The target was an HTH marR-type domain-containing protein from Mycobacteriales.

Target sequence: MRRVLDAAWEPTVPALMQLVAATAAPRLRSAFAEAGLDGIRPAQAIGLVPLAGGGLHASDLADRLGVSRQAVAQAVTALERHGYVLRAPDPADARARIIELTPRGRQALRVMRANALDAQRRWQKILGPQRLGELRETLQLLLDAESGA

Starting minibinder, 94 residues: SIFDLILKIAKDLVEDADNPELFDKAYKAFKKIIDDFLKTGDPDKFEKDLSDLYEEVKNDPEFKKDGFARQPFLNLIDTTMNGFDLEPARRANQ

This is the structural model for those sequences.
Amino acid sequence: MRRVLDAAWEPTVPALMQLVAATAAPRLRSAFAEAGLDGIRPAQAIGLVPLAGGGLHASDLADRLGVSRQAVAQAVTALERHGYVLRAPDPADARARIIELTPRGRQALRVMRANALDAQRRWQKILGPQRLGELRETLQLLLDAESGA
Amino acid sequence: SIFDLILKIAKDLVEDADNPELFDKAYKAFKKIIDDFLKTGDPDKFEKDLSDLYEEVKNDPEFKKDGFARQPFLNLIDTTMNGFDLEPARRANQ
């Protein structure tokens, strides 16, 4: 039975890309703990990324992340409780709220970036600098092609 | 093995959920589907069972409340169901 499966299963390139990306969460959780950043989980931390360029309404944040507004509200409440974001009045409409990063939220984003750069350093040791460079170029070509189509 | 990695990723998503007990049920169903496939090599049942689990996680209102855990879990089921070429397993079963 296992011999049949050994011959029968071959992941596609998109599947491999998703699986490699998915290995990041445990390392990021450890990186947050080492930085003293409690109360933020990797799934929630992805929600901070669109805020790097400035505050957003909850609906805009939900649209960018591809999740429901209810999920954003729950995540924002937890993140606000732990000091990563705040809700501020929209200058253009005092009844509306903008979700903004705090300095602690910006620290979380820096930890995420450092974790990603650390992953690149580990991959360079596994692949060597030439093969990692070729991977980067290949992914950029695919991104350009998909965005131009 | 690649399936060991897939299951480790799924378990980590449970730990990252707002409602880990709910997502643990999805994880256990997912694990059973994979374990059954590794034992039987039946790709049609594998695909059907993964599709059923995908629709459950996609449509159930309780899963929808935690979109940050739900979406990566859906992506993982989809990758497992549609990201592999099962034709060699079908030929081996014929």
């Amino acid at each position: 039975m296992r011999r049949v499966l050994d011959a029968a299963w071959e992941p596609t390139v998109p599947a491999l890309m998703q699986l490699v990306a998915a290995t990041a969460a445990p390392r990021l959780r450890s990186a947050f703990a080492e930085a003293g950043l409690d109360g933020i989980r990797p799934a929630q931390a992805i929600g901070l990324v669109p805020l790097a360029g400035g505050g957003l309404h909850a609906s805009d944040l939900a649209d960018r992340l591809g999740v429901s507004r209810q999920a954003v509200a729950q995540a924002v409440t937890a993140l606000e409780r732990h000091g990563y974001v705040l809700r501020a009045p929209d200058p253009a409409d005092a009844r509306a709220r903008i979700i903004e990063l705090t300095p602690r939220g910006r620290q979380a984003l820096r930890v995420m970036r450092a974790n990603a750069l650390d992953a690149q350093r580990r991959w360079q040791k596994i692949l060597g600098p030439q093969r990692l460079g070729e991977l980067r170029e290949t992914l950029q070509l695919l991104l350009d092609a998909e965005s131009g189509a | 093995s690649i399936f060991d990695l897939i299951l480790k990723i799924a378990k980590d998503l449970v730990e990252d959920a707002d409602n880990p007990e709910l997502f643990d049920k999805a994880y256990k169903a997912f694990k059973k589907i994979i374990d059954d496939f590794l034992k039987t090599g039946d790709p049609d049942k594998f695909e059907k069972d993964l599709s059923d689990l995908y629709e459950e996680v996609k449509n159930d209102p309780e899963f929808k409340k935690d979109g940050f855990a739900r979406q990566p879990f859906l992506n993982l089921i989809d990758t497992t169901m549609n990201g592999f070429d099962l034709e060699p397993a079908r030929r081996a079963n014929q």

All structures and binding effects described here came from computation, not measurement.

F3L+F84I yielded a binder predicted to grip the target about as firmly as the starting design. The smaller side chain at binder position 3 lost contact with target W9, while loop residue 84 kept W9 but let go of target E10 and P11. These losses carried no evident cost, which the contacts did not explain. The starting design remained the parent sequence.

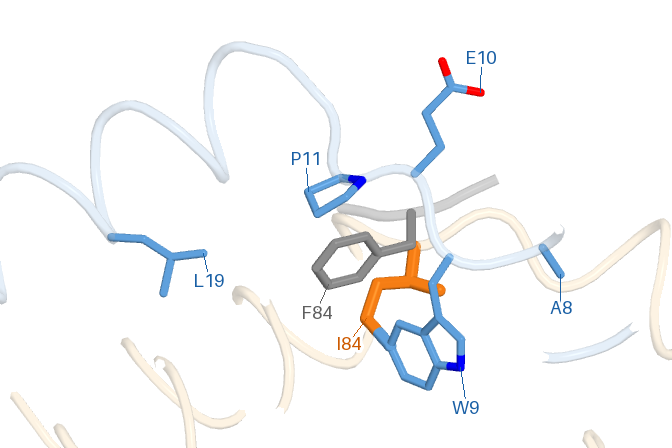
F84I near target W9, E10 and P11, with the old side chain gray, the new one orange and target residues blue. The close-ups each come from a single predicted structure, whose polar contacts are dashed; the discussion ignores those that don't recur across predictions.

Introducing A17G+A92R left the modelled affinity essentially unchanged. Binder residue 17 only grazed target R41, whether as alanine or glycine. In helix 6, the longer arginine rested against target V4, which alanine had scarcely reached, but the pair brought no net benefit and was not kept.

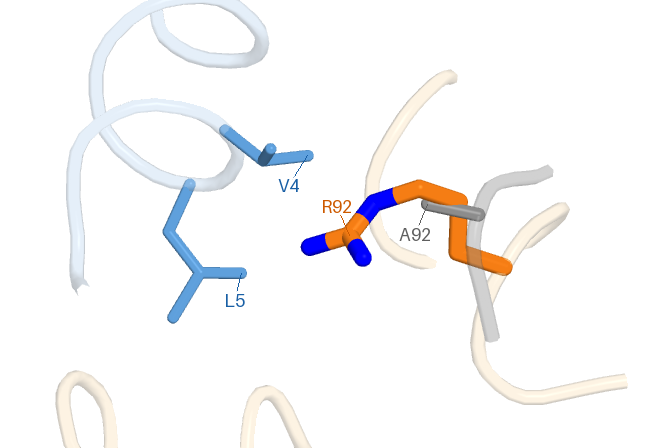
A92R beside target V4 and L5.

E15K+G41K seemed to help predicted binding. Binder G41, in a loop, had only brushed target L5, whereas lysine lay against target A8 and W9, plausibly using its long hydrocarbon stem. Binder A89 also gained a backbone hydrogen bond with target A8. Position 15 in helix 1 had no lasting contact in either form, though that did not exclude a contribution. Both mutations entered the parent sequence.

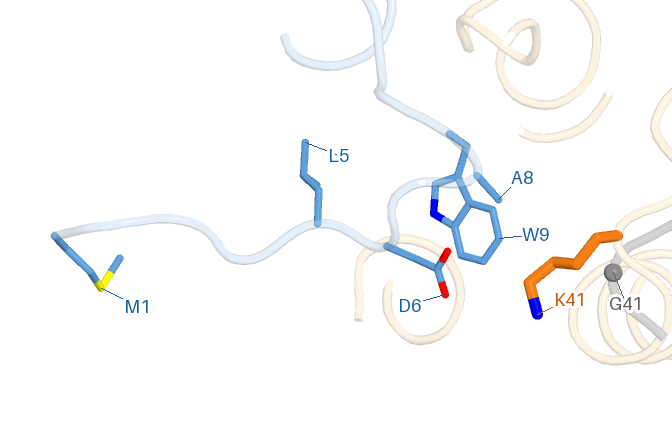
G41K with target L5, A8 and W9.

The N75T variant was expected to hold the target about as firmly as the parent sequence. Asparagine and threonine, both small and polar, each made only glancing contact with target Q18 from helix 5. The backbone bond between binder A89 and target A8 disappeared without apparent penalty, and N75 stayed.

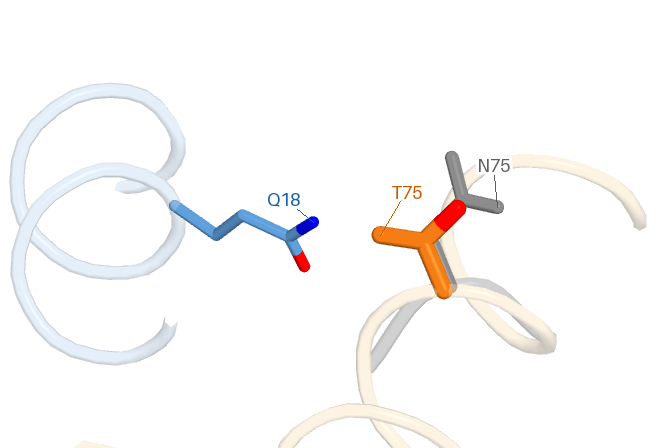
N75T next to target Q18.

Introducing K41R+K65H made no appreciable difference to the computed affinity. Binder R41 retained target W9 but not A8, while H65 in helix 4 hydrogen-bonded to target Q74, which lysine had only skimmed. Backbone bonds to target A8 and E10 were lost, so gains and losses may have cancelled. Neither mutation was carried forward.

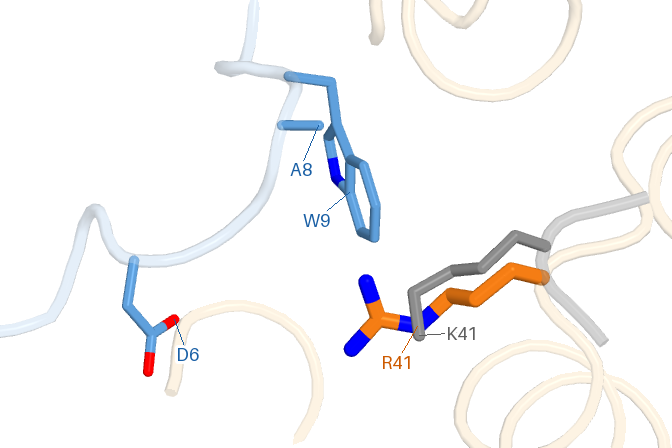
K41R near target D6, A8 and W9.

N75R+F84I appeared to improve binding in the model. The long arginine settled against target Q18, where asparagine had made little contact, and isoleucine preserved the loop's contacts with target W9 and P11. Binder I2 also reached target P11, and binder Q71 met target V67. The extra reach at position 75 was a plausible cause, although neither mutation was tested alone. This variant became the parent sequence.

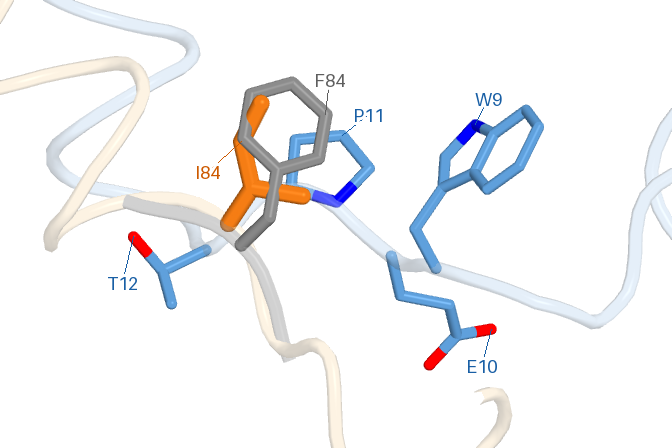
F84I alongside target W9, E10, P11 and T12.

A17D+D85K produced a binder with a far weaker predicted grip than the parent sequence. D17 lost alanine's faint contact with target R41, while K85 kept the backbone bond to target E10 but no longer lay against that residue. The whole binder shifted, and its I6 and I9 came away from target L19. Loss of that hydrophobic contact may explain the decline, but it could not be assigned to either mutation. Both were discarded.

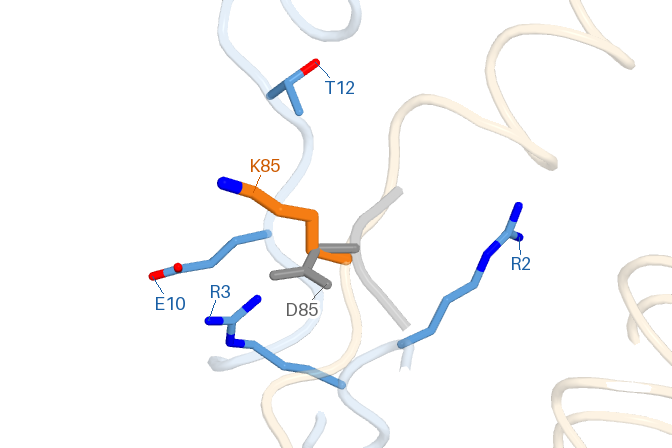
D85K near target R2, R3, E10 and T12, with the old binder laid onto the new pose.

Introducing T79F sharply decreased the computed affinity. Both side chains touched target A15 and L19 from helix 5, but with phenylalanine, binder I6, L38 and Q71 lost target L19, W9 and V67, respectively. New contacts from helix 6 to target W9 did not compensate. The ring was probably too bulky for a space that suited threonine, and T79 was retained.

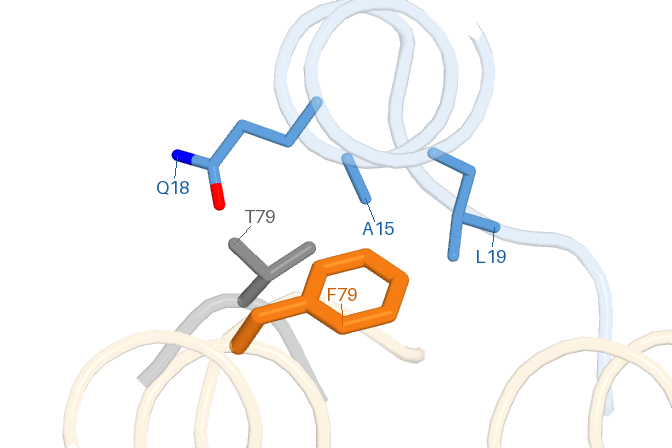
T79F facing target A15, Q18 and L19.

F68L seemed to strengthen predicted binding. Phenylalanine in helix 5 had spread across target A43, Q44, L65, V67 and A75, whereas leucine touched only A43 and L65. Meanwhile, binder D18 gained a hydrogen bond to target Q74, and binder L86 reached target W9. The smaller hydrophobic side chain may have let the rest of the binder seat better, a reminder that touching more residues need not mean fitting well. F68L joined the parent sequence.

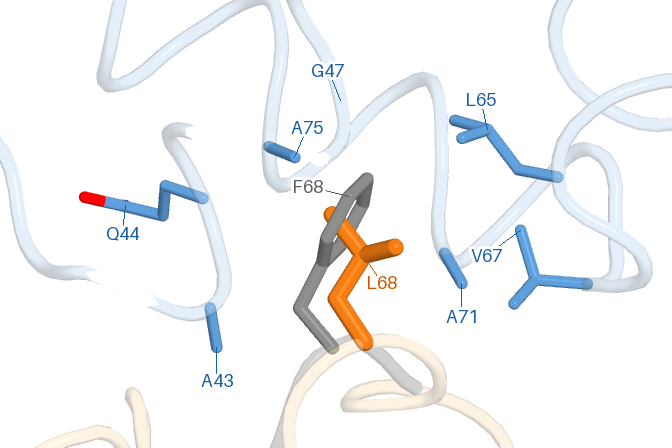
F68L among target A43, Q44, L65, V67 and A75.

A89V gave a binder modelled to grip about as firmly as the parent sequence. Either side chain met target W9 from helix 6. Nearby, binder L38 gained contact with that tryptophan as binder L86 lost it, suggesting a mere reshuffling of the same patch. The mutation was left out.

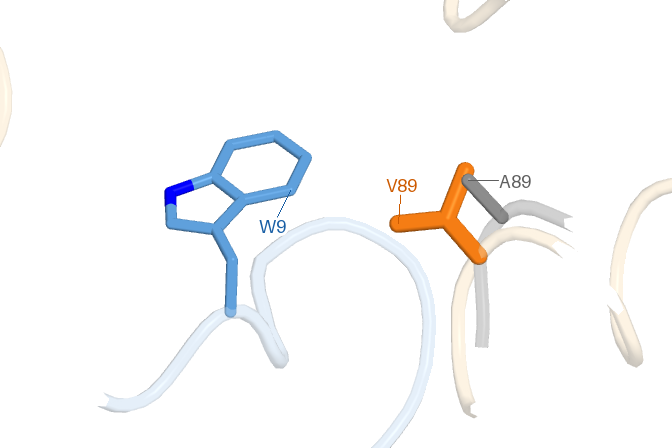
A89V beside target W9.

Introducing D18L left the expected affinity much the same. This loop aspartate had formed a salt bridge with target R41 and a hydrogen bond with target Q74, while leucine leaned on target Q44 and Q74. Polar bonds must compete with water, so nonpolar contact may have been a fair exchange. The parent sequence kept D18.

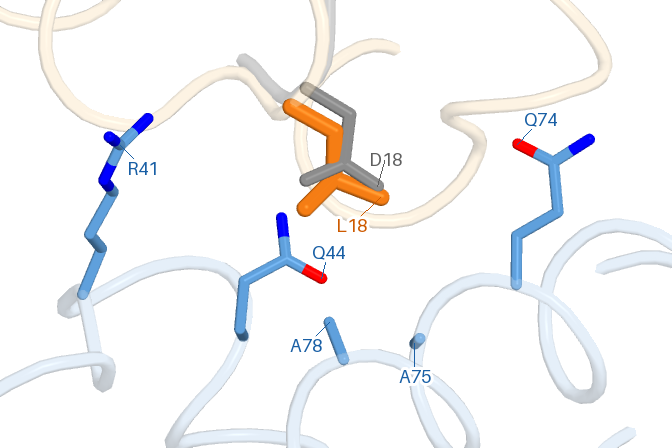
D18L with target R41, Q44 and Q74.

D66F+I84H appeared to hurt modelled binding badly. In the binder's loops, F66 made fuller contact with target Q74, and H84 stayed against target W9. However, hydrogen bonds from binder D16 to target R41 and from binder D18 to target Q74 disappeared. The more polar histidine may have suited the tryptophan poorly, but the contacts did not readily explain so large a drop. The pair was rejected.

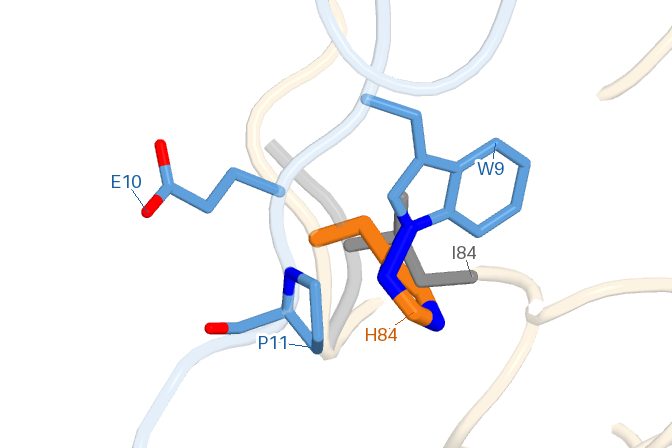
I84H near target W9, E10 and P11.

T79F+I84F yielded a binder predicted to hold on far less firmly than the parent sequence. F79 added target Q18 to its contacts with A15 and L19, and F84 extended from target W9 to E10 and P11, while binder L86 lost W9. Since T79F alone had been very damaging, crowding at position 79 was the likelier cause. Neither mutation was kept.

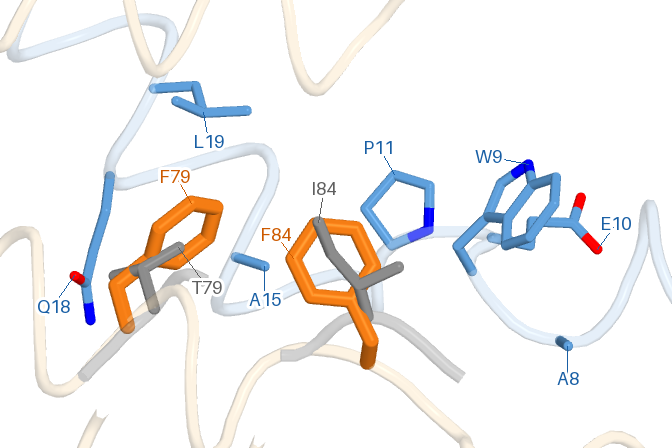
T79F+I84F with target W9, E10, P11, A15, Q18 and L19.

Introducing K15E+P88A decreased the modelled affinity. Binder K15 had lain against target R29 despite their shared positive charge, and glutamate turned that encounter into a salt bridge. A88 also made fuller contact with target A8 than proline had. These changes looked favorable and did not explain the result. Glutamate may have sat poorly beside the binder's acidic D12 and D16, or proline may have helped shape helix 6. The parent sequence stood.

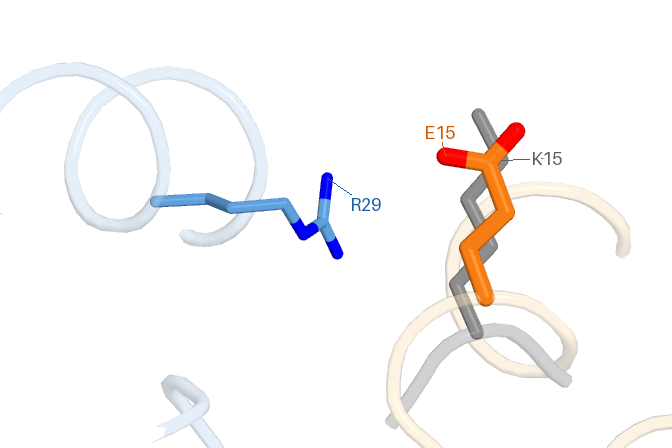
K15E next to target R29.

D85N seemed not to matter for computed binding. This loop residue bonded to target E10 through backbone atoms on both sides, so swapping its acid for a similarly sized amide left the bond intact. Its negative charge appeared dispensable, but the mutation was not adopted.

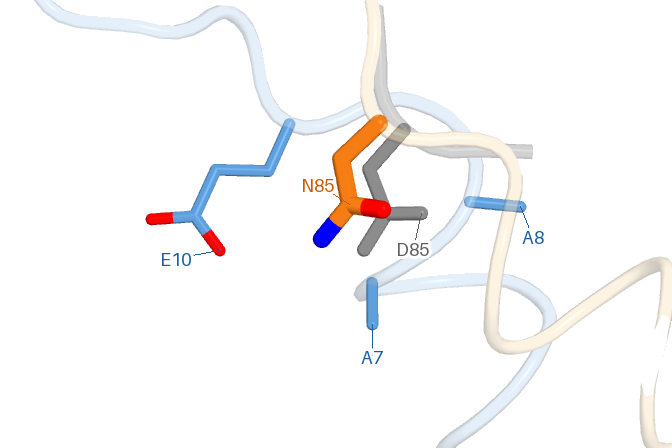
D85N near target A7, A8 and E10.

The I2Y+L5D variant was predicted to grip less firmly than the parent sequence. In helix 1, tyrosine maintained isoleucine's contacts with target P11 and L19, but aspartate gave up leucine's light touch on target L19 and T23. Binder T79 also lost target L19. A charge near this hydrophobic surface, a bulkier ring, or both may have disturbed the fit, and the pair was dropped.

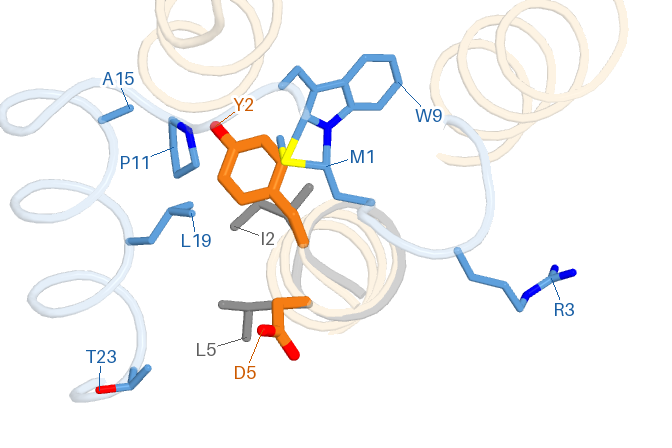
I2Y+L5D with target P11, A15, L19 and T23.

Introducing D16V+D18P greatly reduced the expected affinity. Binder D16 in helix 1 had formed a salt bridge with target R29 and a backbone hydrogen bond with target R41, whereas valine simply rested against target A25, R29 and P42. P18 touched target R41 but lost the polar bonds of D18, and binder D12 lost its own bridge to target R29. Because D18L had been tolerated, the loss of D16 or proline's constraint on the loop seemed the likelier cause. Both aspartates stayed.

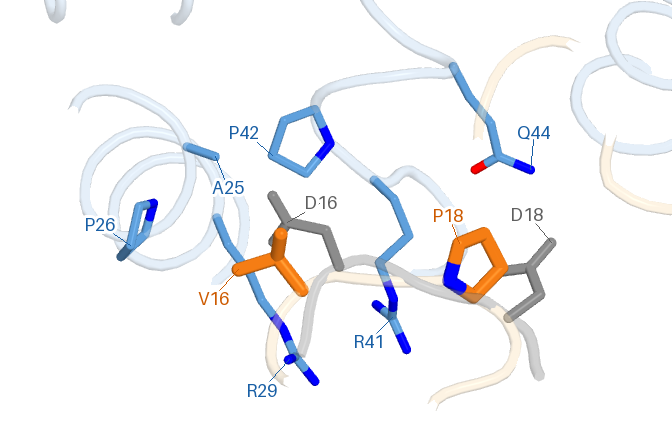
D16V+D18P near target A25, R29, R41 and P42, with the old binder laid onto the new pose.

F3L+L68Y appeared to do severe harm to predicted binding. L3 still met target W9, while Y68 kept target A43, left L65 and reached Q44, A71 and A75. Binder K15 and D16 lost contact with target R29 and P42, respectively. F3L had been tolerated in an earlier pair and leucine had outperformed phenylalanine at position 68, so the tyrosine ring was the stronger suspect. The variant was set aside.

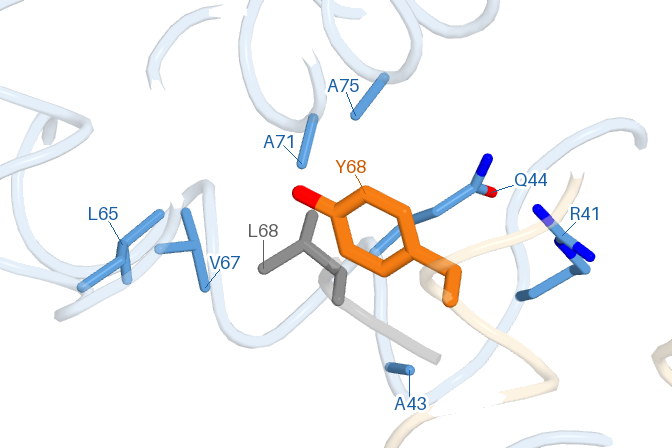
L68Y among target A43, Q44, L65, A71 and A75.

The best design overall carried E15K+G41K+F68L+N75R+F84I. It was predicted to bind far better than the starting design, and its interface was modelled with confidence.

Final sequence: SIFDLILKIAKDLVKDADNPELFDKAYKAFKKIIDDFLKTKDPDKFEKDLSDLYEEVKNDPEFKKDGLARQPFLRLIDTTMNGIDLEPARRANQ

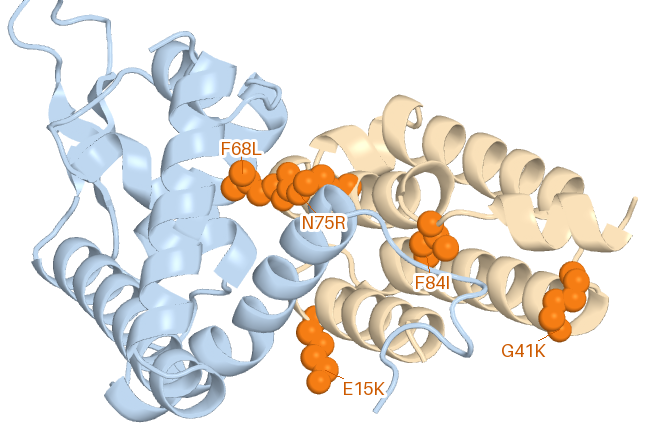
The whole final complex, with the target pale blue, the binder pale orange and side chains that differ from the start as orange spheres.

Taken together, the predictions favored a binder that surrounded target W9 with nonpolar surface, supplied by F3, F37, I84, L86, A89 and probably the stem of K41. Beside that cluster, binder G83 and D85 formed backbone bonds with target T12 and E10. The target helix bearing A15, L19 and A22 was best served by aliphatic side chains at binder positions 2, 6 and 9 and a compact threonine at 79. Leucine was preferred to an aromatic ring at binder position 68, facing target A43 and L65.

On the polar side, the predictions favored acidic residues at binder positions 12 and 16 opposite target R29, while position 18 accepted either aspartate or leucine. Binder K15 with K41, and R75 with I84, were supported as pairs. The clearest thing to avoid was aromatic bulk at positions 79 and 68. The combinations A17D+D85K, D66F+I84H and D16V+D18P were also strongly disfavored, and I2Y+L5D and K15E+P88A less so. An added contact or salt bridge did not by itself promise better predicted binding, which seemed to depend more on side chains that fitted without unsettling their neighbors.